Mutating a minibinder against the methyltransferase RsmD

The target was 16S rRNA (guanine(966)-N(2))-methyltransferase RsmD from Planctomycetota.

Target sequence: MKRKSSRENAKADRLPRGRTRHSTVTELKIIGGKFRGSKLNYAGDQRVRPMKHRVREAIFNLLGTEVENKHIFDLFAGTGALGLEALSRGAAQATFIERHFPTARVIQKNVDQLDVGQSTEIIRADTFFWVEHRLEATDSPWMVFCCPPYDFYVQRQSQVLSLVQTMMERAVDQSVVCVESDERFNFGLLPEPDSWDVRNYAPAVVGIWRKEIAGA

Starting minibinder sequence: GEVEVLLKAEIPAKKKNENLILEKIYEALKDYLDDDEMDEVITKSHLALADGLKDGTTYEPIEADFKDVLVVIYFKVINGILHLEVEVTEK

Predicted structure:
């Protein structure tokens, strides 16, 4: 009976549904920082699959205290777990870009639950469009999470590379760009390929780039 | 088919209200459009609003002609107020 049910999962918005939810609900929680242990809402939609806990933990172990006081860009926000984790660990503010309105509402619910509304902005937009047309320069150092669906690195590779280049060029000194893909992507294609710290957490591969101070 | 007005709204023309504008467009159209069609309309709406919400501006209407429906959206800013109208024509 219940295995938790399993209902078939998944729905795309217009597709017949699959089962909602719960056949494989994994609790999504903040791992560290001031909100450690807080449970995040998660829609269970097959189109949104959260980054695994161990990969998210690994990323923030690599970033350490560099998260503190940064302006976070969670470019393919999904559940918002990366940006919310960063806020928990001392980021100054976070901008979440998520094109799917029901998914963005779940991010808003988590923001409200953690009472971080004054530190957040949720943008309901296609990320490639928003970065090209609406991203504004800031004086604050950034921490950028570019973690799109893995298929984008194959099927939309030139757009992903252009996006990463734009964020690297517009970020000020002490900014950080984090890219997550699977093993199909050749990290040698990234701008400044020798400057990325690339770590393999199969099936995920993570690259971290830190903007050098001019003249260093 | 006949033109149906799904939404008429007046919203203060401020950048902070941009998400509210897009949410109202989404809510008006969500029963007519699939995800890809909705993404096209929302992207066009972002583009139309890219210059900001400048007083006295009448934006070109957004038209999106899909297989089963034509969507037209009007934006006009008068005295600091955005006048938003969303129309559909079913085919």
């Amino acid at each position: 009976m219940k295995r938790k049910s399993s209902r078939e999962n998944a729905k795309a918005d217009r597709l017949p549904r699959g089962r909602t939810r719960h056949s494989t609900v994994t609790e999504l929680k903040i791992i560290g920082g001031k909100f450690r242990g807080s449970k995040l809402n998660y829609a269970g939609d097959q189109r949104v699959r959260p980054m695994k806990h161990r990969v998210r933990e690994a990323i923030f172990n690599l970033l350490g205290t560099e998260v503190e006081n940064k302006h976070i860009f969670d470019l393919f926000a999904g559940t918002g777990a990366l940006g919310l984790e960063a806020l928990s660990r001392g980021a100054a503010q976070a901008t979440f870009i998520e094109r799917h309105f029901p998914t963005a509402r779940v991010i808003q619910k988590n923001v409200d639950q953690l009472d971080v509304g004054q530190s957040t902005e949720i943008i309901r937009a296609d990320t490639f469009f928003w970065v090209e047309h609406r991203l504004e320069a800031t004086d604050s150092p950034w921490m950028v999470f570019c973690c799109p669906p893995y298929d984008f690195y194959v099927q939309r590779q030139s757009q992903v590379l252009s996006l990463v280049q734009t964020m690297m060029e517009r970020a000020v000194d002490q900014s950080v760009v984090c890219v997550e893909s699977d093993e199909r992507f050749n990290f040698g294609l990234l701008p400044e390929p020798d400057s990325w710290d690339v770590r393999n957490y199969a099936p995920a591969v993570v690259g971290i780039w830190r903007k050098e101070i001019a003249g260093a | 088919g006949e033109v149906e007005v799904l939404l008429k709204a007046e919203i203060p023309a401020k950048k902070k209200n941009e998400n509210l504008i897009l949410e109202k467009i989404y809510e008006a159209l969500k029963d007519y459009l699939d995800d890809d069609e909705m993404d096209e309309v929302i992207t066009k709406s972002h583009l139309a609003l890219a210059d900001g919400l400048k007083d006295g501006t009448t934006y070109e209407p957004i038209e999106a002609d899909f297989k089963d429906v034509l969507v037209v959206i009007y934006f006009k800013v008068i005295n600091g107020i955005l006048h938003l109208e969303v129309e559909v024509t079913e085919k």

All structures and binding effects here were computed predictions, not measurements.

Round 1. T43N was predicted to stabilize the complex greatly. The starting binder could not be placed reliably on the target, whereas the mutant settled with Asn43, in its second helix, against target Phe129. A flat amide may suit that aromatic ring better than a branched threonine, though there were no earlier contacts to compare. This became the best design so far.

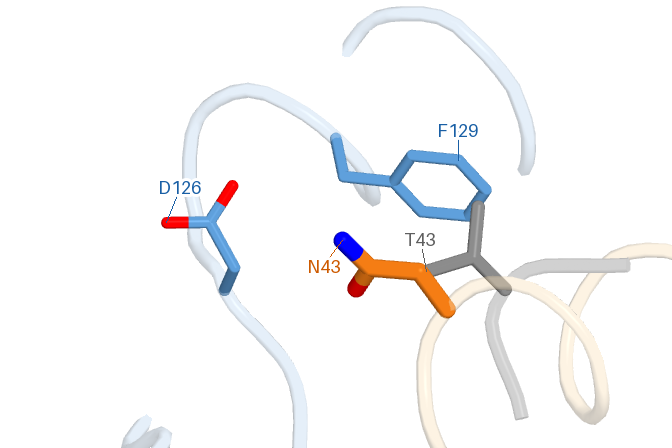
T43N beside target Asp126 and Phe129, with the old side chain in gray, the new one in orange and target residues in blue. Each close-up shows one of several predicted models, with close polar atoms joined by dashes; only those that persist from model to model count as bonds in the text.

Round 2. L49F left predicted binding essentially unchanged. Leu49, in the binder's second helix, only grazed target Arg134, and the larger phenylalanine found no lasting partner. Elsewhere, binder Asp34 gained contact with target Arg7 while binder Ala50 lost contact with target Arg134. The mutation was not kept.

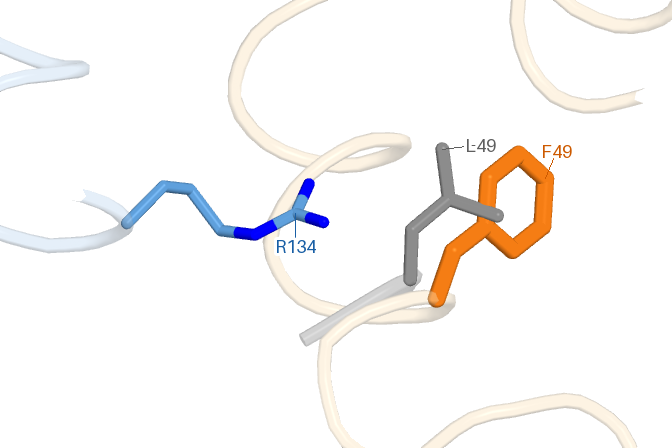
L49F with target Arg134.

Round 3. L47S was expected to reduce affinity. Leu47, also in the second helix, lay against target Phe129 and His133, while serine only brushed Phe129. A small polar side chain probably could not cover this aromatic patch as leucine did, and Leu47 stayed.

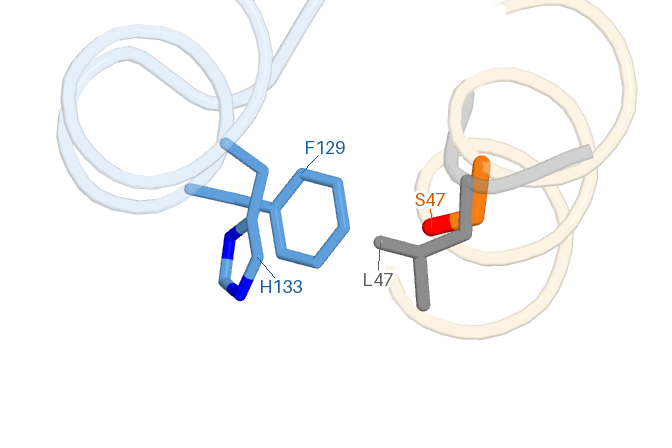
L47S with target Phe129 and His133.

Round 4. N19E/N43E was predicted to destabilize the complex severely and was dropped. Asn19, in the binder's first helix, had hydrogen-bonded to the backbone of target Ile122 and rested against target Arg124, while binder Asn43 had met target Phe129. The mutant had no reliable placement. Glutamate lacks asparagine's hydrogen bond donor, and its charge is costly to bury against a ring, so either mutation could have been responsible.

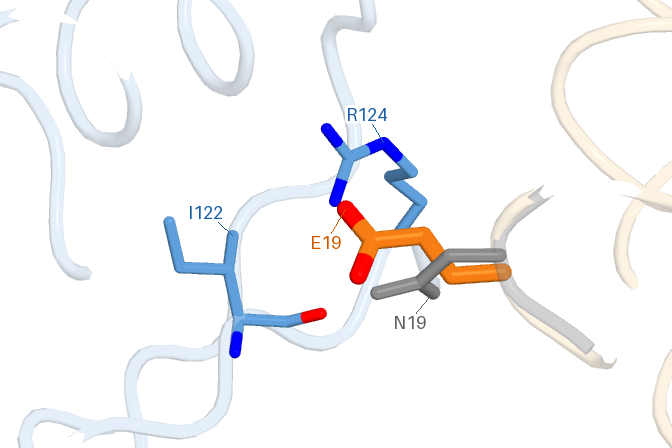
N19E laid onto the earlier design's pose, with target Ile122 and Arg124.

Round 5. The L49V/A50P variant was predicted to bind more weakly and was set aside. Binder Val49 lacked leucine's faint contact with target Arg134. Ala50 had leaned on that arginine, and Pro50 instead made a backbone hydrogen bond to it. Meanwhile, Arg134 lost its salt bridge to binder Glu18 and its packing with binder His46. Proline may have distorted the second helix here, although its effect was not separated from the valine's.

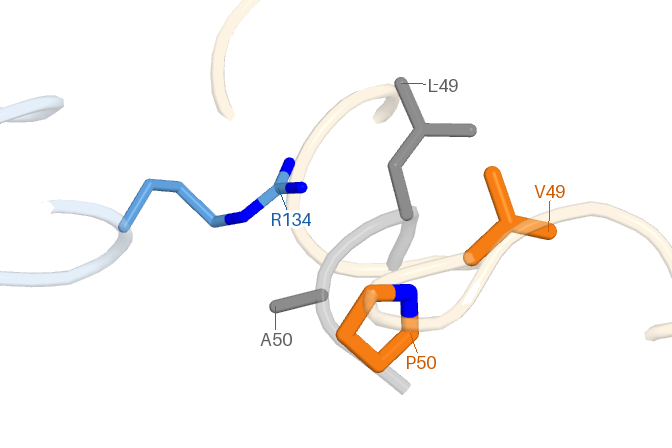
L49V/A50P with target Arg134.

Round 6. K15H/E23V was expected to hurt considerably and was not kept. In the binder's first helix, position 15 merely traded a glancing contact with target Glu136 for one with Glu121. Binder Val23 still touched target Phe101 and Arg124 but lacked glutamate's salt bridges to Arg105 and Arg124. Binder Asn19 also switched its hydrogen bond from the target's Ile122 backbone to Arg124. The lost charge pairing seemed the likeliest cost, and new salt bridges from binder Glu37 and Asp68 to target Arg7 apparently did not compensate.

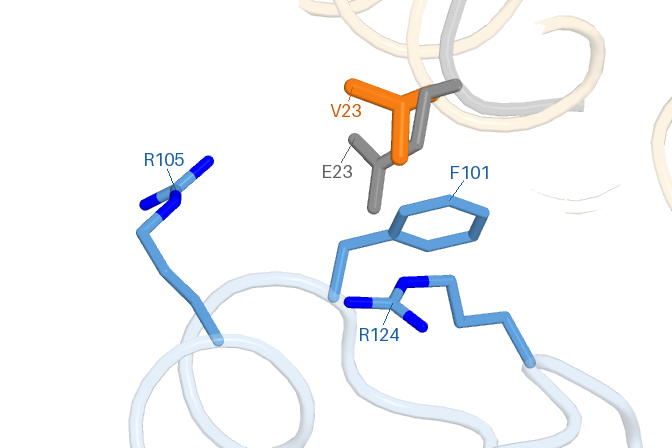
E23V with target Phe101, Arg105 and Arg124.

Round 7. With E4R/H46E, predicted binding was sharply reduced. Glu4, in the binder's first strand, had hydrogen-bonded to the backbone of target Met1. His46, in the second helix, had nestled among target Ala125, Phe129 and Arg134, with hydrogen bonds to Arg134 and the Arg124 backbone. Glutamate seemed a poor substitute for a ring that both packs and hydrogen-bonds, though this round alone could not assign blame. The mutant could not be placed with confidence and was discarded.

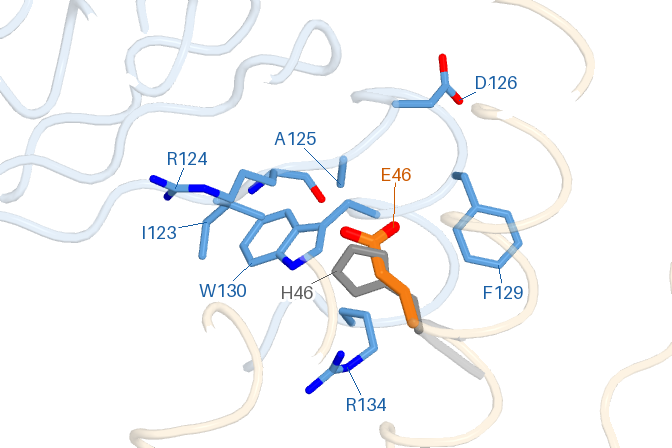
H46E laid onto the earlier design's pose, with target Ile123, Arg124, Ala125, Asp126, Phe129, Trp130 and Arg134.

Round 8. E23Q/H46S was predicted to destabilize the complex strongly and was dropped. No dependable binding mode emerged, so only the old contacts offered clues. Glutamine at binder position 23 kept glutamate's size without the charge that paired with target Arg105 and Arg124. Serine at position 46 was probably too short to fill histidine's place among target Ala125, Phe129 and Arg134. Either loss, or both, could have mattered.

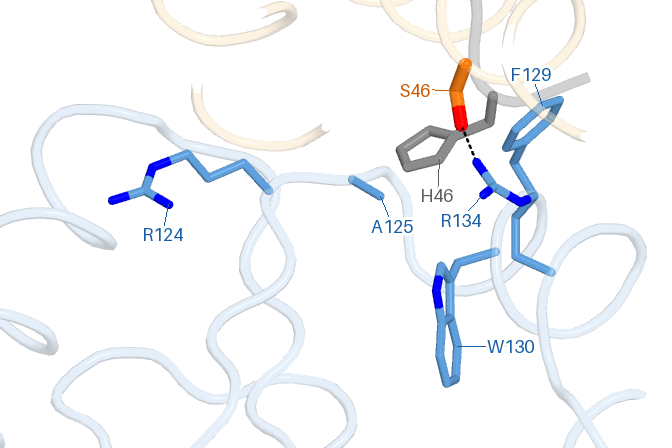
H46S with target Arg124, Ala125, Phe129, Trp130 and Arg134.

Round 9. Y32V/A50Q was expected to reduce affinity and was not carried forward. Tyr32, in the binder's first helix, had hydrogen-bonded to the backbone of target Met1, whereas Val32 bonded through its own backbone to target Arg3. Binder Gln50 lay against target Arg134 as alanine had. Losing the tyrosine ring may have mattered, but the contacts did not clearly explain the decline.

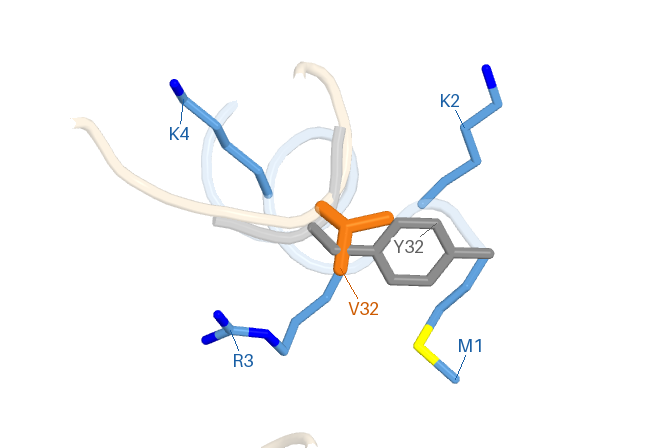
Y32V with target Met1, Lys2, Arg3 and Lys4.

Round 10. E4R alone left predicted binding about the same. Arginine gave up binder Glu4's hydrogen bond to the target Met1 backbone and formed nothing persistent in its place, so that bond appeared dispensable. This pointed to H46E as the main cause of the loss in round 7. The best design so far retained Glu4.

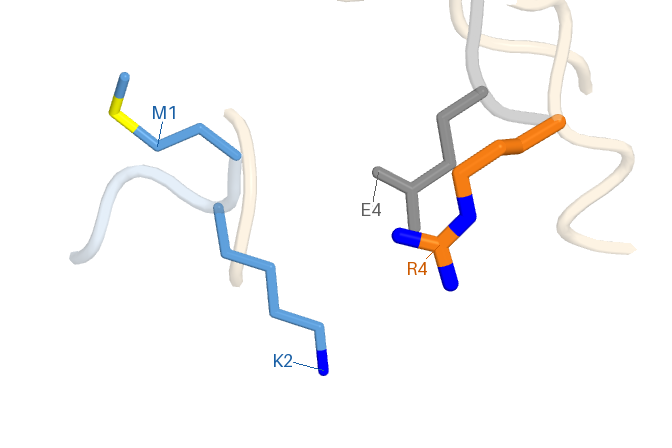
E4R with target Met1 and Lys2.

Round 11. The I42F/N43S variant was predicted to bind far more weakly and was rejected. In the binder's second helix, Ile42 had rested on target Phe101 and Asn43 on target Phe129, but the mutant's position on the target was uncertain. Phenylalanine may have crowded Phe101, and serine may have covered too little of Phe129. The two effects could not be separated.

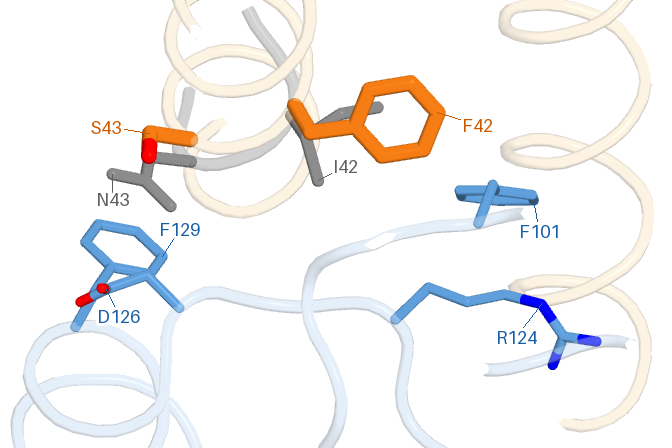
I42F/N43S with target Phe101, Arg124, Asp126 and Phe129.

Round 12. E4K was expected neither to help nor to hurt. Like arginine, lysine at binder position 4 lost the hydrogen bond to the target Met1 backbone and made no lasting contact. This strand position again seemed indifferent to charge reversal, and the mutation was not adopted.

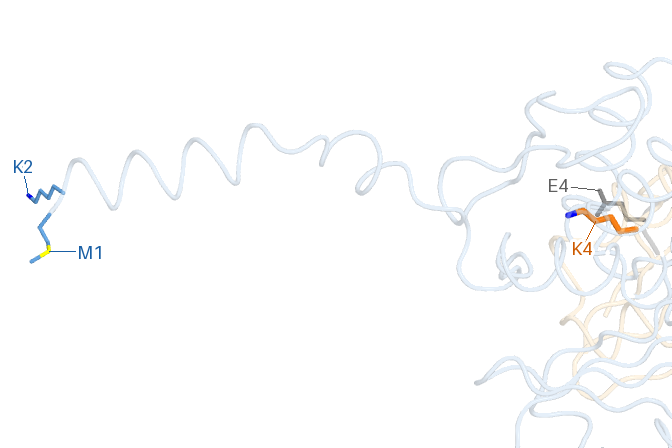
E4K with target Met1 and Lys2.

Round 13. A48I/L49F was expected to enhance affinity, and both mutations joined T43N in the best design so far. Position 48, in the binder's second helix, had no persistent target contact before or after. Phe49 only skimmed target Arg134, as leucine had, and binder Ala50 lost its contact with that arginine. Since L49F alone had been neutral, the gain probably came from A48I or the combination. The contacts did not explain it, though better packing within the binder was one possibility.

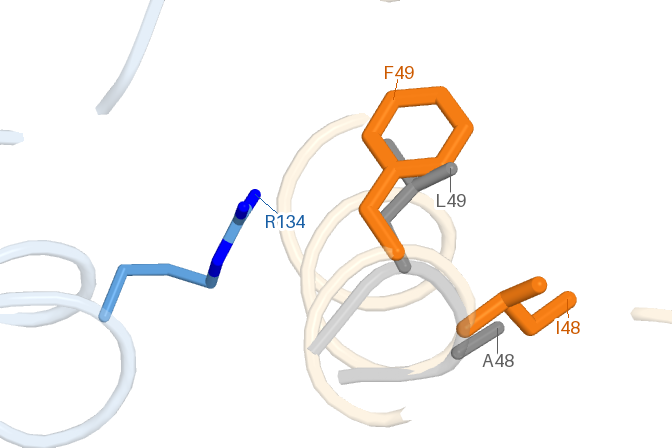
A48I/L49F with target Arg134.

Round 14. L22P/Y26W greatly reduced predicted binding and was discarded. Both positions, in the binder's first helix, still touched target Phe101, but Trp26 met target Pro102 where tyrosine had met Arg105. Binder Asn19 lost its packing against target Arg124, binder Asp36 lost its salt bridge to target Arg99, and binder Asp39 no longer sat near target Asp126. Such scattered changes fit a helix disturbed by proline, which cannot donate a backbone hydrogen bond, but the bulky tryptophan could also have contributed.

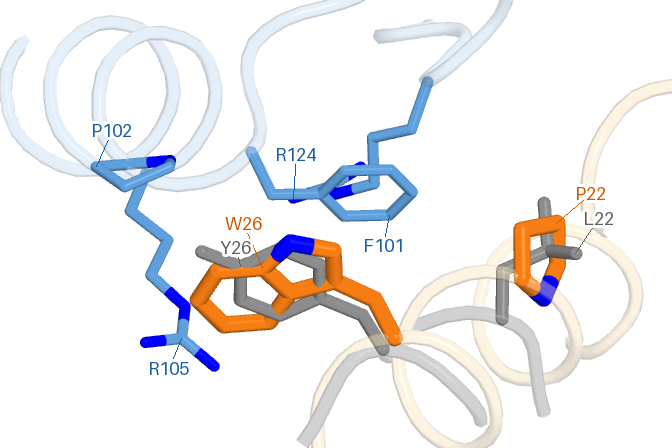
L22P/Y26W with target Phe101, Pro102, Arg105 and Arg124.

Round 15. D39T/I42V was predicted to stabilize the complex, and both mutations were carried forward. Asp39, in the binder's second helix, had formed a salt bridge with target Arg99 but also sat close to the negative charge of target Asp126. Neutral Thr39 hydrogen-bonded to Arg99 and rested against Asp126. Binder Val42 preserved the contact with target Phe101, and binder Tyr26 gained one with target Pro102. Relief of charge repulsion was a plausible reason, although neither mutation was tested alone.

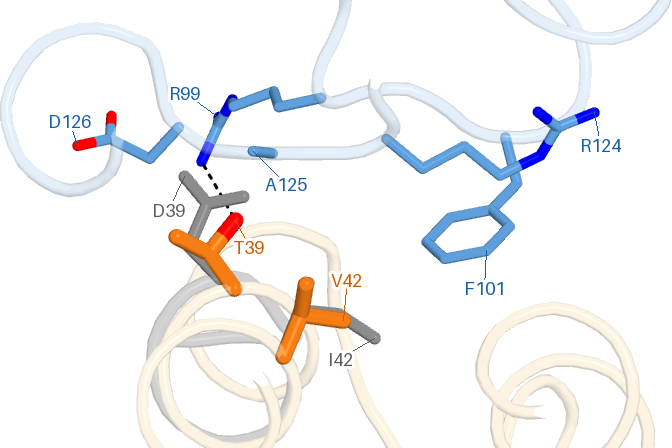
D39T/I42V with target Arg99, Phe101, Arg124, Ala125 and Asp126.

Round 16. E23S/Y26F was expected to hurt and was not kept. Binder Ser23 lost the salt bridges to target Arg105 and Arg124 and hardly reached Phe101 or Arg124. Binder Phe26 stayed on target Phe101 but lacked tyrosine's contacts with Pro102 and Arg105. Both mutations thus withdrew from Arg105, which may explain the loss.

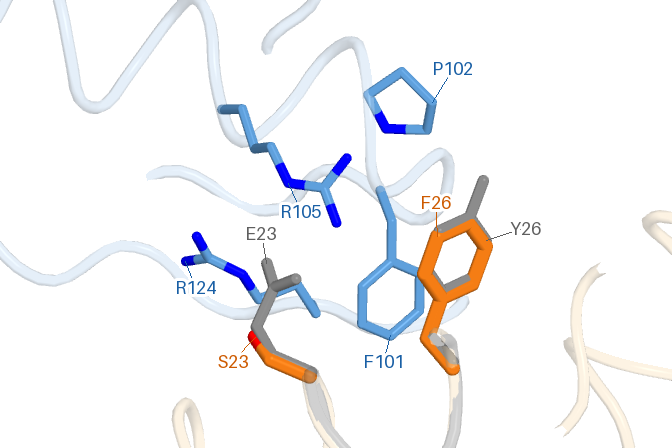
E23S/Y26F with target Phe101, Pro102, Arg105 and Arg124.

Round 17. With T39V, predicted binding was essentially unchanged. Valine, similar to threonine in shape but lacking its hydroxyl, lay against target Arg99 and Asp126 without the hydrogen bond to Arg99. That suggested a small, uncharged side chain was enough at binder position 39. Thr39 remained in the best design so far.

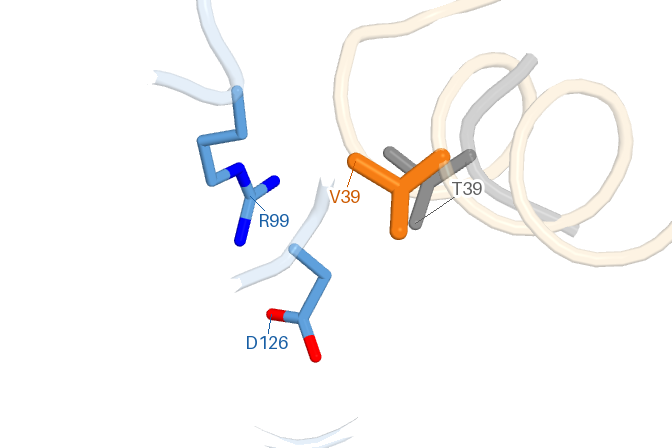
T39V with target Arg99 and Asp126.

Round 18. G1M was predicted to have no appreciable effect on affinity. Neither glycine nor methionine engaged the target consistently from the binder's N-terminal loop, so the added hydrophobic side chain presumably had nothing to work with. Gly1 stayed.

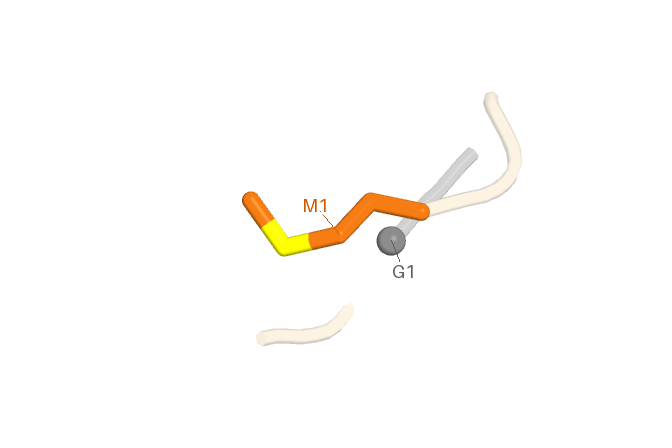
G1M, with no target residue close enough to be drawn.

The best design overall came from round 15 and carried D39T/I42V/T43N/A48I/L49F. It was predicted to bind far more tightly than the start, with a confidently modelled interface.

Final sequence: GEVEVLLKAEIPAKKKNENLILEKIYEALKDYLDDDEMTEVVNKSHLIFADGLKDGTTYEPIEADFKDVLVVIYFKVINGILHLEVEVTEK

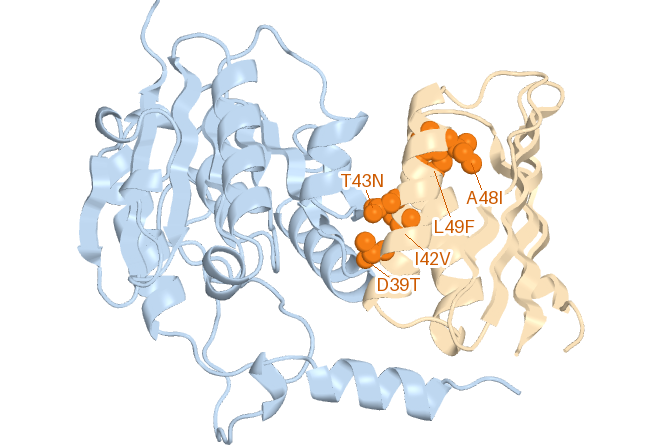
The whole final complex, with the target in pale blue, the binder in pale orange and side chains that differ from the start as orange spheres.

Taken together, the predictions favored a binder whose two helices covered the target's Phe101 and Phe129 and paired with the nearby arginines. On the first helix, that meant an acidic Glu23 facing target Arg105 and Arg124, an Asn19 amide bonding to the target Ile122 backbone, and Leu22 and Tyr26 over target Phe101. On the second, it meant a His46 ring bridging target Arg134 and the Arg124 backbone, a neutral Asn43 on target Phe129, and a hydrophobic Leu47 across target Phe129 and His133. Single mutations supported Asn43 and Leu47 directly, while the other preferences were inferred from pairs.

The predictions also favored a small, uncharged residue at binder position 39 together with Val42, and the Ile48/Phe49 pair despite its minimal target contact. Binder Glu18, Glu27 and Asp36 supplied further modelled salt bridges to target Arg134, Arg105 and Arg99, respectively, but were never mutated. Binder positions 1 and 4 tolerated the substitutions tried. The changes to avoid, going by the variants predicted to bind more weakly, were removing the charge at 23, replacing His46, shrinking Leu47, placing glutamate at 19 and 43, combining a bulky ring at 42 with serine at 43, combining Val32 with Gln50, and putting proline into either helix.